# Varying a minibinder against a MafI family immunity protein

The surface this binder covers is a mostly helical patch on a MafI family immunity protein from Mycobacteriaceae. A tryptophan and a phenylalanine lie among aliphatic side chains, bordered by charged and polar groups. The 91-residue minibinder met this patch mainly with its third and fourth helices.

Target sequence: MSSSELSDVAWDLVEHCRAALSIPELNTAFVRLGVGDYSEAMVVALKSLTRSAGPPLTDQLLARLTSVEQTYHVEREFSELLAAAPRSG

Starting binder: PSEEDRRKLRRIRAGLIELLDNIDSMDSEGIERLKELQRELEGVDVKDPQIRSIIARVRDILEEPEPILLQLAEGLIALMMKIVKEELESN

This is the structural model for those sequences.
Amino acid sequence: MSSSELSDVAWDLVEHCRAALSIPELNTAFVRLGVGDYSEAMVVALKSLTRSAGPPLTDQLLARLTSVEQTYHVEREFSELLAAAPRSG
Amino acid sequence: PSEEDRRKLRRIRAGLIELLDNIDSMDSEGIERLKELQRELEGVDVKDPQIRSIIARVRDILEEPEPILLQLAEGLIALMMKIVKEELESN
Repeated sequence: MSSSELSDVAWDLVEHCRAALSIPELNTAFVRLGVGDYSEAMVVALKSLTRSAGPPLTDQLLARLTSVEQTYHVEREFSELLAAAPRSG
Repeated sequence: PSEEDRRKLRRIRAGLIELLDNIDSMDSEGIERLKELQRELEGVDVKDPQIRSIIARVRDILEEPEPILLQLAEGLIALMMKIVKEELESN
């Protein structure tokens, strides 16, 4: 099973949101990624995107996040944040 | 990985553990050590393109000013530890 797909998406989401993350939030996201808490890292990133006027999710990234949500057991908070996240289109 | 790369990975892991053990007193010398460890990690022949990409991203982040790096040190150590552990566990 592809925990590497979950890892890939989590890392790409954190990078996408990097400009919206404060330095302490970025550090937290990196620690979560490093210890394998991917859904928690993604929650940190999505919260920053919703809170600040960060770059909207691209169609490609949104599709990957939706696929992860459907494939893995993720926190309800992740699903709520994903539904509220700004989109480019 | 080769036996030479495995020895290098073990040295990198030991260095990262030492930095993590002293994370509360992280300073300029610790940041320079972290950069040295990352350069050593770049010398490992990592096959997985995702992992190679993460190594390159850590390199780019390490170009940030030192005050920012001091705040990111724990996170960067954690990412590098993940890479080293996964590479050592691969056969």

All structures and effects here were computed, not measured, with each effect drawn from a comparison of modelled interfaces. Each trial was judged against the parent, the best design up to that point, and mutations were carried forward only where stated.

## Trial 1: K82Q

Binder K82, on helix 4, rested against target G34 and Y38 and hydrogen-bonded to the tyrosine. Glutamine was predicted to be strongly deleterious. It kept G34 but lost Y38, although that loss alone may not explain the penalty.

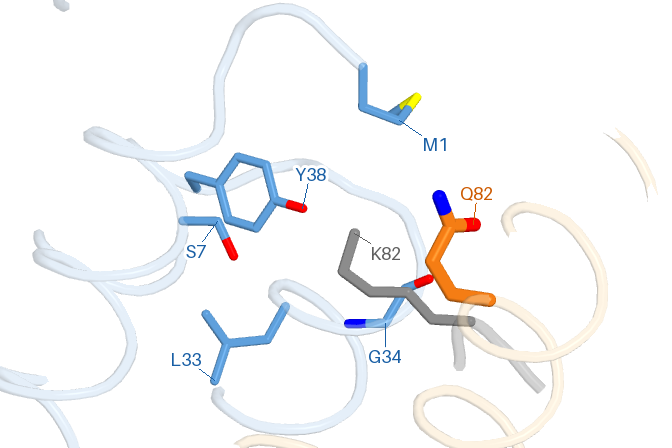
K82Q, with the old side chain in gray, the new one in orange, and target residues including G34 and Y38 in blue. These views use one predicted model apiece and draw its polar contacts as dashes; only those that persist from model to model count as bonds in the text.

## Trial 2: R10E

R10, on binder helix 1, had no lasting contact with the target. Predicted binding improved with glutamate, and this variant became the parent. E10 made no steady contact either, though binder Q50 gained packing and a hydrogen bond with target S4. The contacts offer no direct explanation, but a more negative binder may have had an indirect effect.

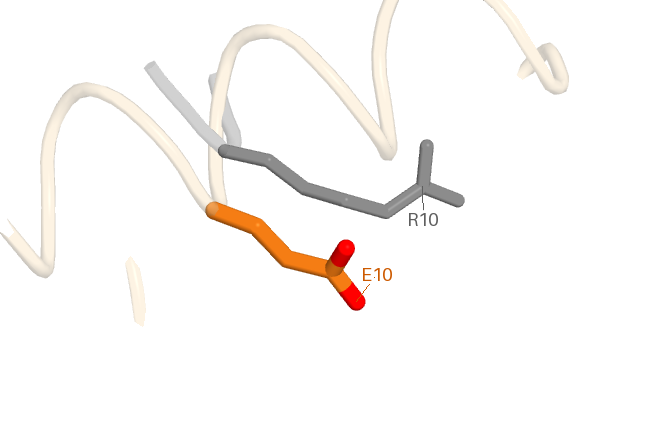
R10E, with no target residue near enough to show.

## Trial 3: G75F

The backbone of binder G75, in helix 4, hydrogen-bonded to target N27. Phenylalanine sharply reduced predicted binding. The binder could no longer be placed reliably, suggesting that the helix lay too close to the target to admit a ring.

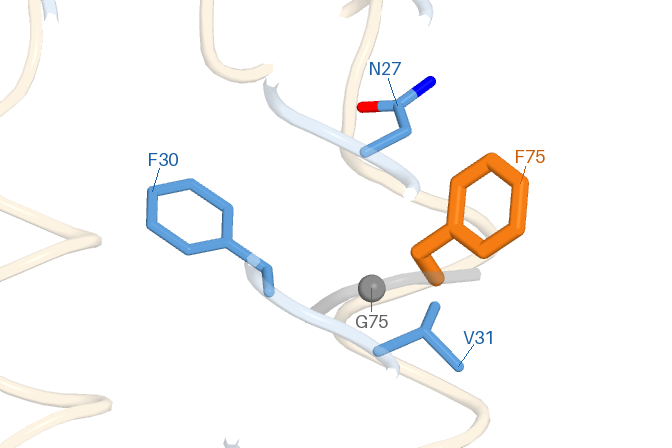
G75F beside target N27, F30 and V31.

## Trial 4: L79A

A turn further along helix 4, L79 nestled against target W11, F30 and L33. Trimming it to alanine was predicted to be highly damaging. A79 reached only W11, and binder K82 lost its hydrogen bond to target Y38. In this parent, the short side chain probably left hydrophobic space unfilled.

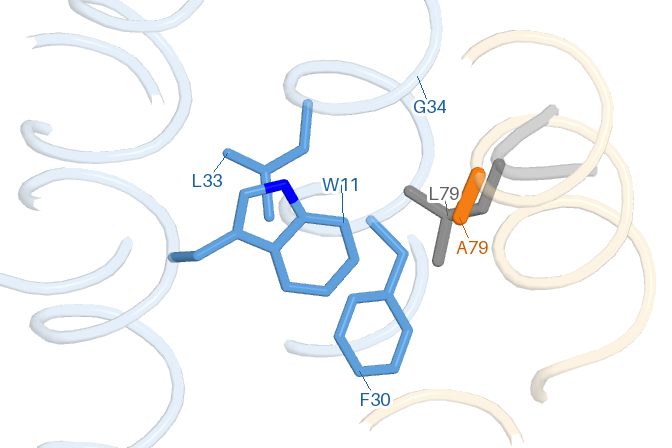
L79A with target W11, F30, L33 and G34.

## Trial 5: A73I

Binder A73, also on helix 4, only grazed target N27. Isoleucine was predicted to be deleterious. It made the same marginal contact, while binder Q50 shifted from target S4 to D8. The added bulk bought no new packing of its own, but the cause of the decline was unclear.

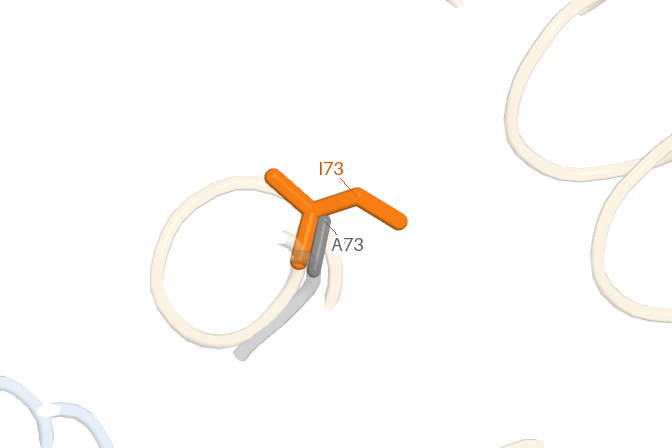
A73I, with no target residue within drawing range.

## Trial 6: G75W

Tryptophan replaced binder G75, whose backbone bonded to target N27. The mutation was predicted to be severely damaging. No dependable binding arrangement emerged, which, as with phenylalanine, pointed to crowding.

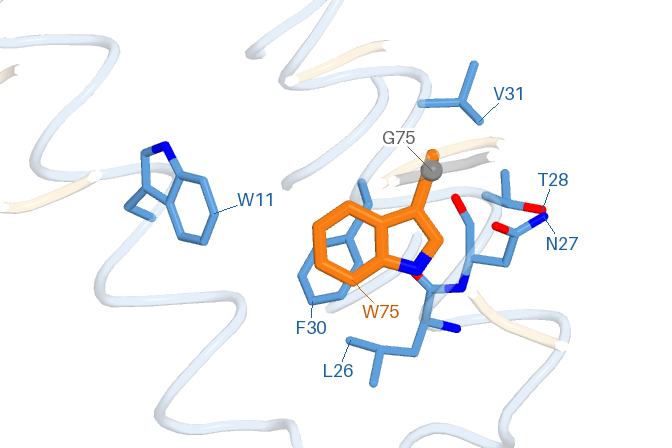
G75W laid onto the parent's pose, near target N27, F30 and V31.

## Trial 7: L79M

Methionine offered a flexible, unbranched alternative to binder L79 against target W11, F30 and L33. Predicted binding was reduced. M79 retained the aromatic contacts but missed L33, so leucine's branched shape may have fitted these surroundings better.

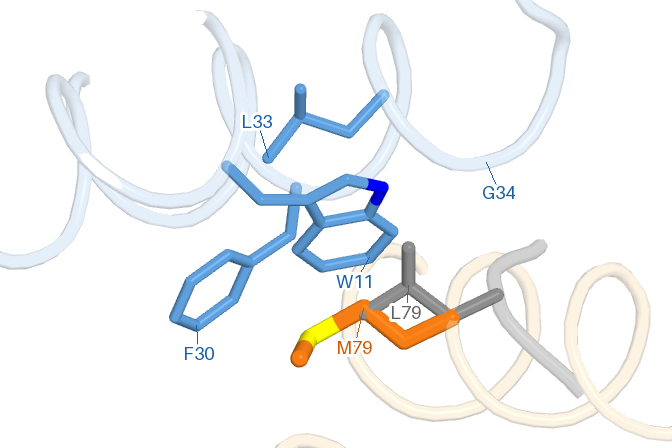
L79M facing target W11, F30 and L33.

## Trial 8: L72Q

L72, on binder helix 4, sat among target I23, L26, N27 and F30. With glutamine, predicted binding fell steeply. The binder's position became uncertain, plausibly because a polar amide is costly to bury among mostly hydrophobic neighbours.

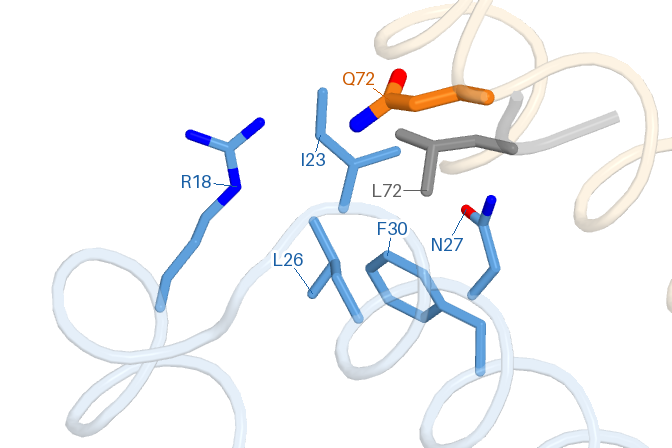
L72Q amid target I23, L26, N27 and F30.

## Trial 9: Q50N/G75N/L79W

Binder Q50, on helix 3, hydrogen-bonded to target D8 and the S4 backbone. On helix 4, G75 bonded to target N27, and L79 touched target W11, F30 and L33. Together, the mutations were predicted to be very deleterious. The model gave no trustworthy complex. Added bulk at 75 and 79 was a likely cause, though no mutation could be singled out.

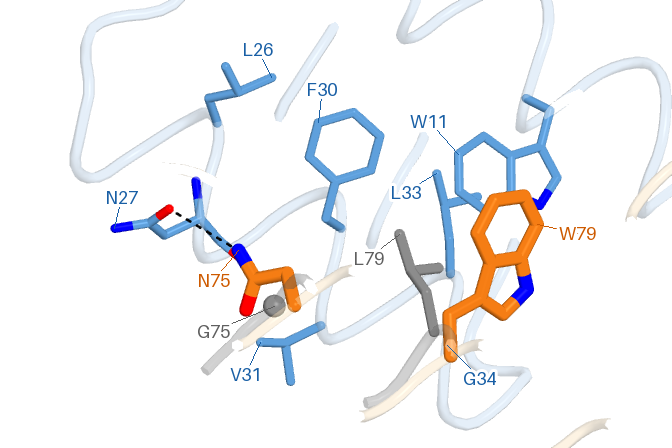
L79W and G75N with target W11, N27, F30 and L33.

## Trial 10: R57N

From binder helix 3, R57 lay against target W11 and formed a salt bridge with D12. Asparagine greatly reduced predicted binding. N57 traded those contacts for a hydrogen bond to target E15, and the salt bridge from binder E64 to target R18 disappeared. A short polar side chain probably covered too little of this surface.

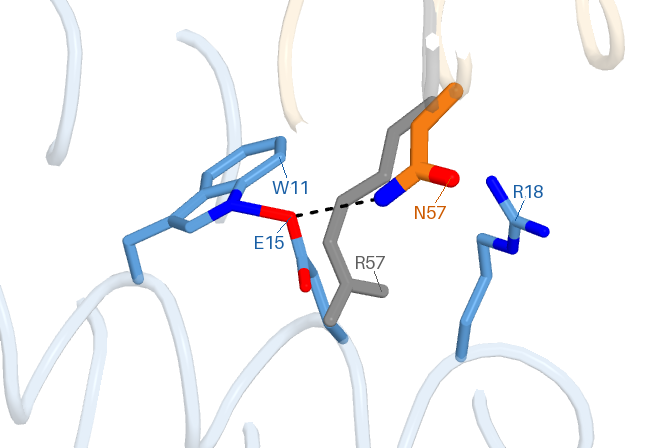
R57N, with the parent laid onto the new pose, near target W11, E15 and R18.

## Trial 11: L79K

Lysine took the place of binder L79 next to target W11, F30 and L33. It was predicted to be strongly damaging. No reliable docking was found, consistent with the cost of stripping water from a charge in a nonpolar site.

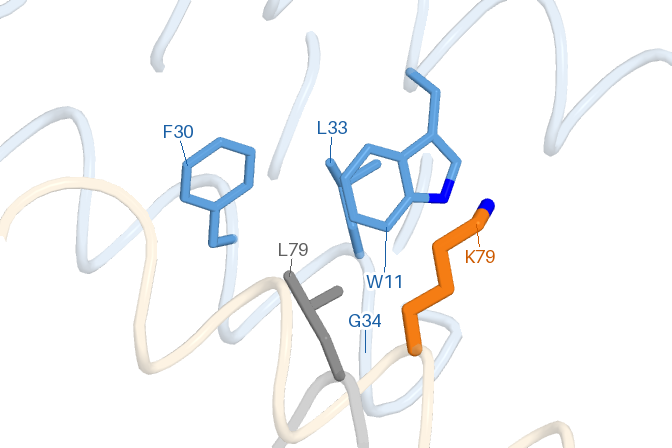
L79K alongside target W11, F30 and L33.

## Trial 12: Q71I/E74A/A78V

Along binder helix 4, Q71 touched target I23, E74 leaned on target V31, and A78 brushed target F30, V31 and G34. Predicted binding was much reduced by the combination. The binding geometry was left unresolved. Valine may have crowded a close approach, but the changes were not tested separately.

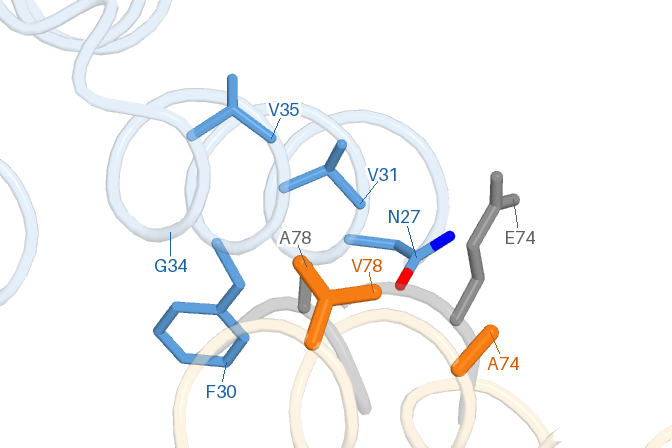
A78V and E74A opposite target F30, V31 and G34.

## Trial 13: K82G

Binder K82 still contacted target G34 and hydrogen-bonded to Y38. Removing its side chain was predicted to be advantageous, and K82G joined R10E in the parent. G82 only skimmed G34, while binder A78 now packed against target V31. Glutamine had also lost Y38, with the opposite outcome, so perhaps glycine let the helix settle in a way the longer side chains did not.

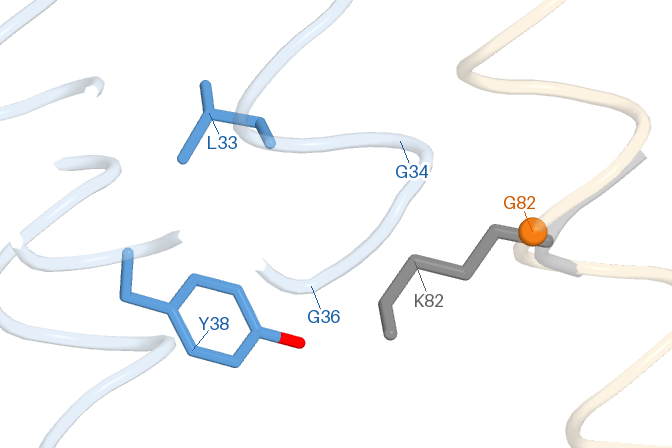
K82G near target L33, G34 and Y38.

## Trial 14: I54K

I54, on binder helix 3, lay against target W11. Lysine was predicted to be neutral, so the parent stayed. K54 kept W11 and added a hydrogen bond to target S7 and a salt bridge to D8. Binder Q50, however, lost its hydrogen bonds to target S4 and D8, so gains and losses may have cancelled.

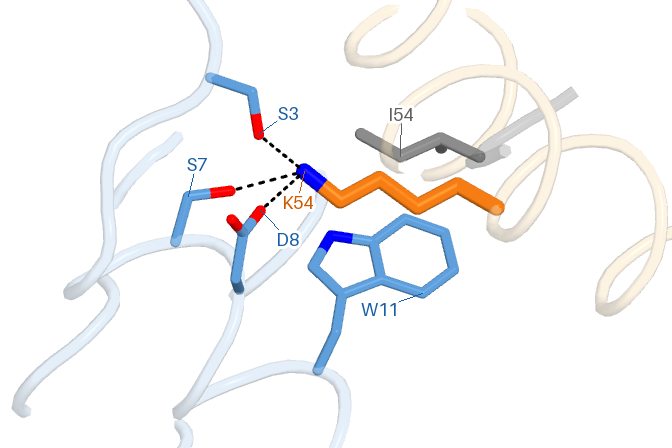
I54K with target S7, D8 and W11.

## Trial 15: I54K/R57F/L79A

Binder I54, R57 and L79 all touched target W11. R57 also paired with target D12, and L79 reached target F30 and L33. This set was predicted to be beneficial and was carried forward.

K54 again engaged target S7, D8 and W11. F57 gave up the salt bridge and spread across target W11, V14, E15 and F30, while A79 touched W11 and F30. The new ring may have filled space vacated by leucine, which would explain why L79A had fared so poorly alone in an earlier parent. R57F was never tried alone, so the credit belongs to the combination.

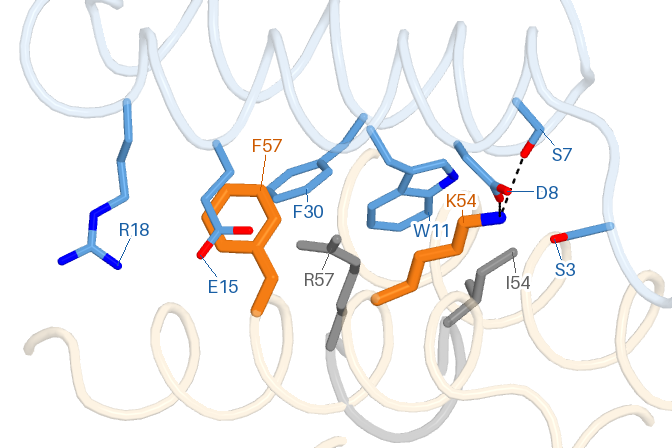
R57F and I54K against target S7, D8, W11, E15 and F30.

## Trial 16: L76I

Binder L76, on helix 4, contacted target F30. Predicted binding was essentially unchanged with isoleucine, and the parent was retained. I76 met the same ring, suggesting that either branched hydrophobic shape could serve.

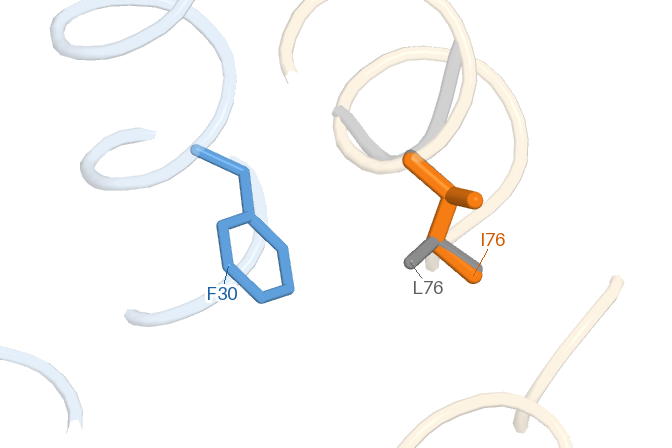
L76I next to target F30.

## The best design: R10E/I54K/R57F/L79A/K82G

The trial 15 variant ranked highest, with a confidently modelled interface and predicted binding greatly improved over the start.

Final binder: PSEEDRRKLERIRAGLIELLDNIDSMDSEGIERLKELQRELEGVDVKDPQIRSKIAFVRDILEEPEPILLQLAEGLIAAMMGIVKEELESN

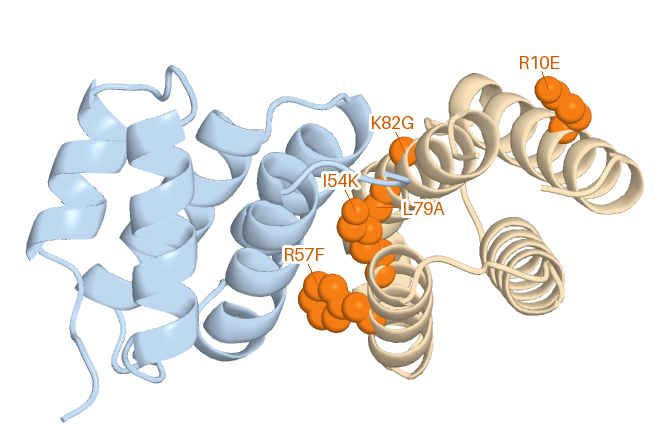
The whole final complex, with the target in pale blue, the binder in pale orange, and side chains that differ from the start as orange spheres.

## What this target wants from a binder

The predictions favor hydrophobic cover over target W11 and F30, supplied in the best design by binder F57, V58, I61, L76, A79 and I83. Positions 57 and 79 seem best chosen together: leucine was the preferred residue at 79 beside R57, whereas alanine worked alongside F57 and K54. Position 76 accepted leucine or isoleucine.

They also favor leucine at binder 72, against target I23 and L26, and glycine at 75, where the backbone meets target N27. Glycine was preferred at binder 82 too. Lysine at 54 complemented target S7 and D8, though it brought no predicted gain alone.

The changes to avoid, by these predictions, are bulk at binder 75, isoleucine at 73, lysine at 79, asparagine at 57, and glutamine at 72 or 82.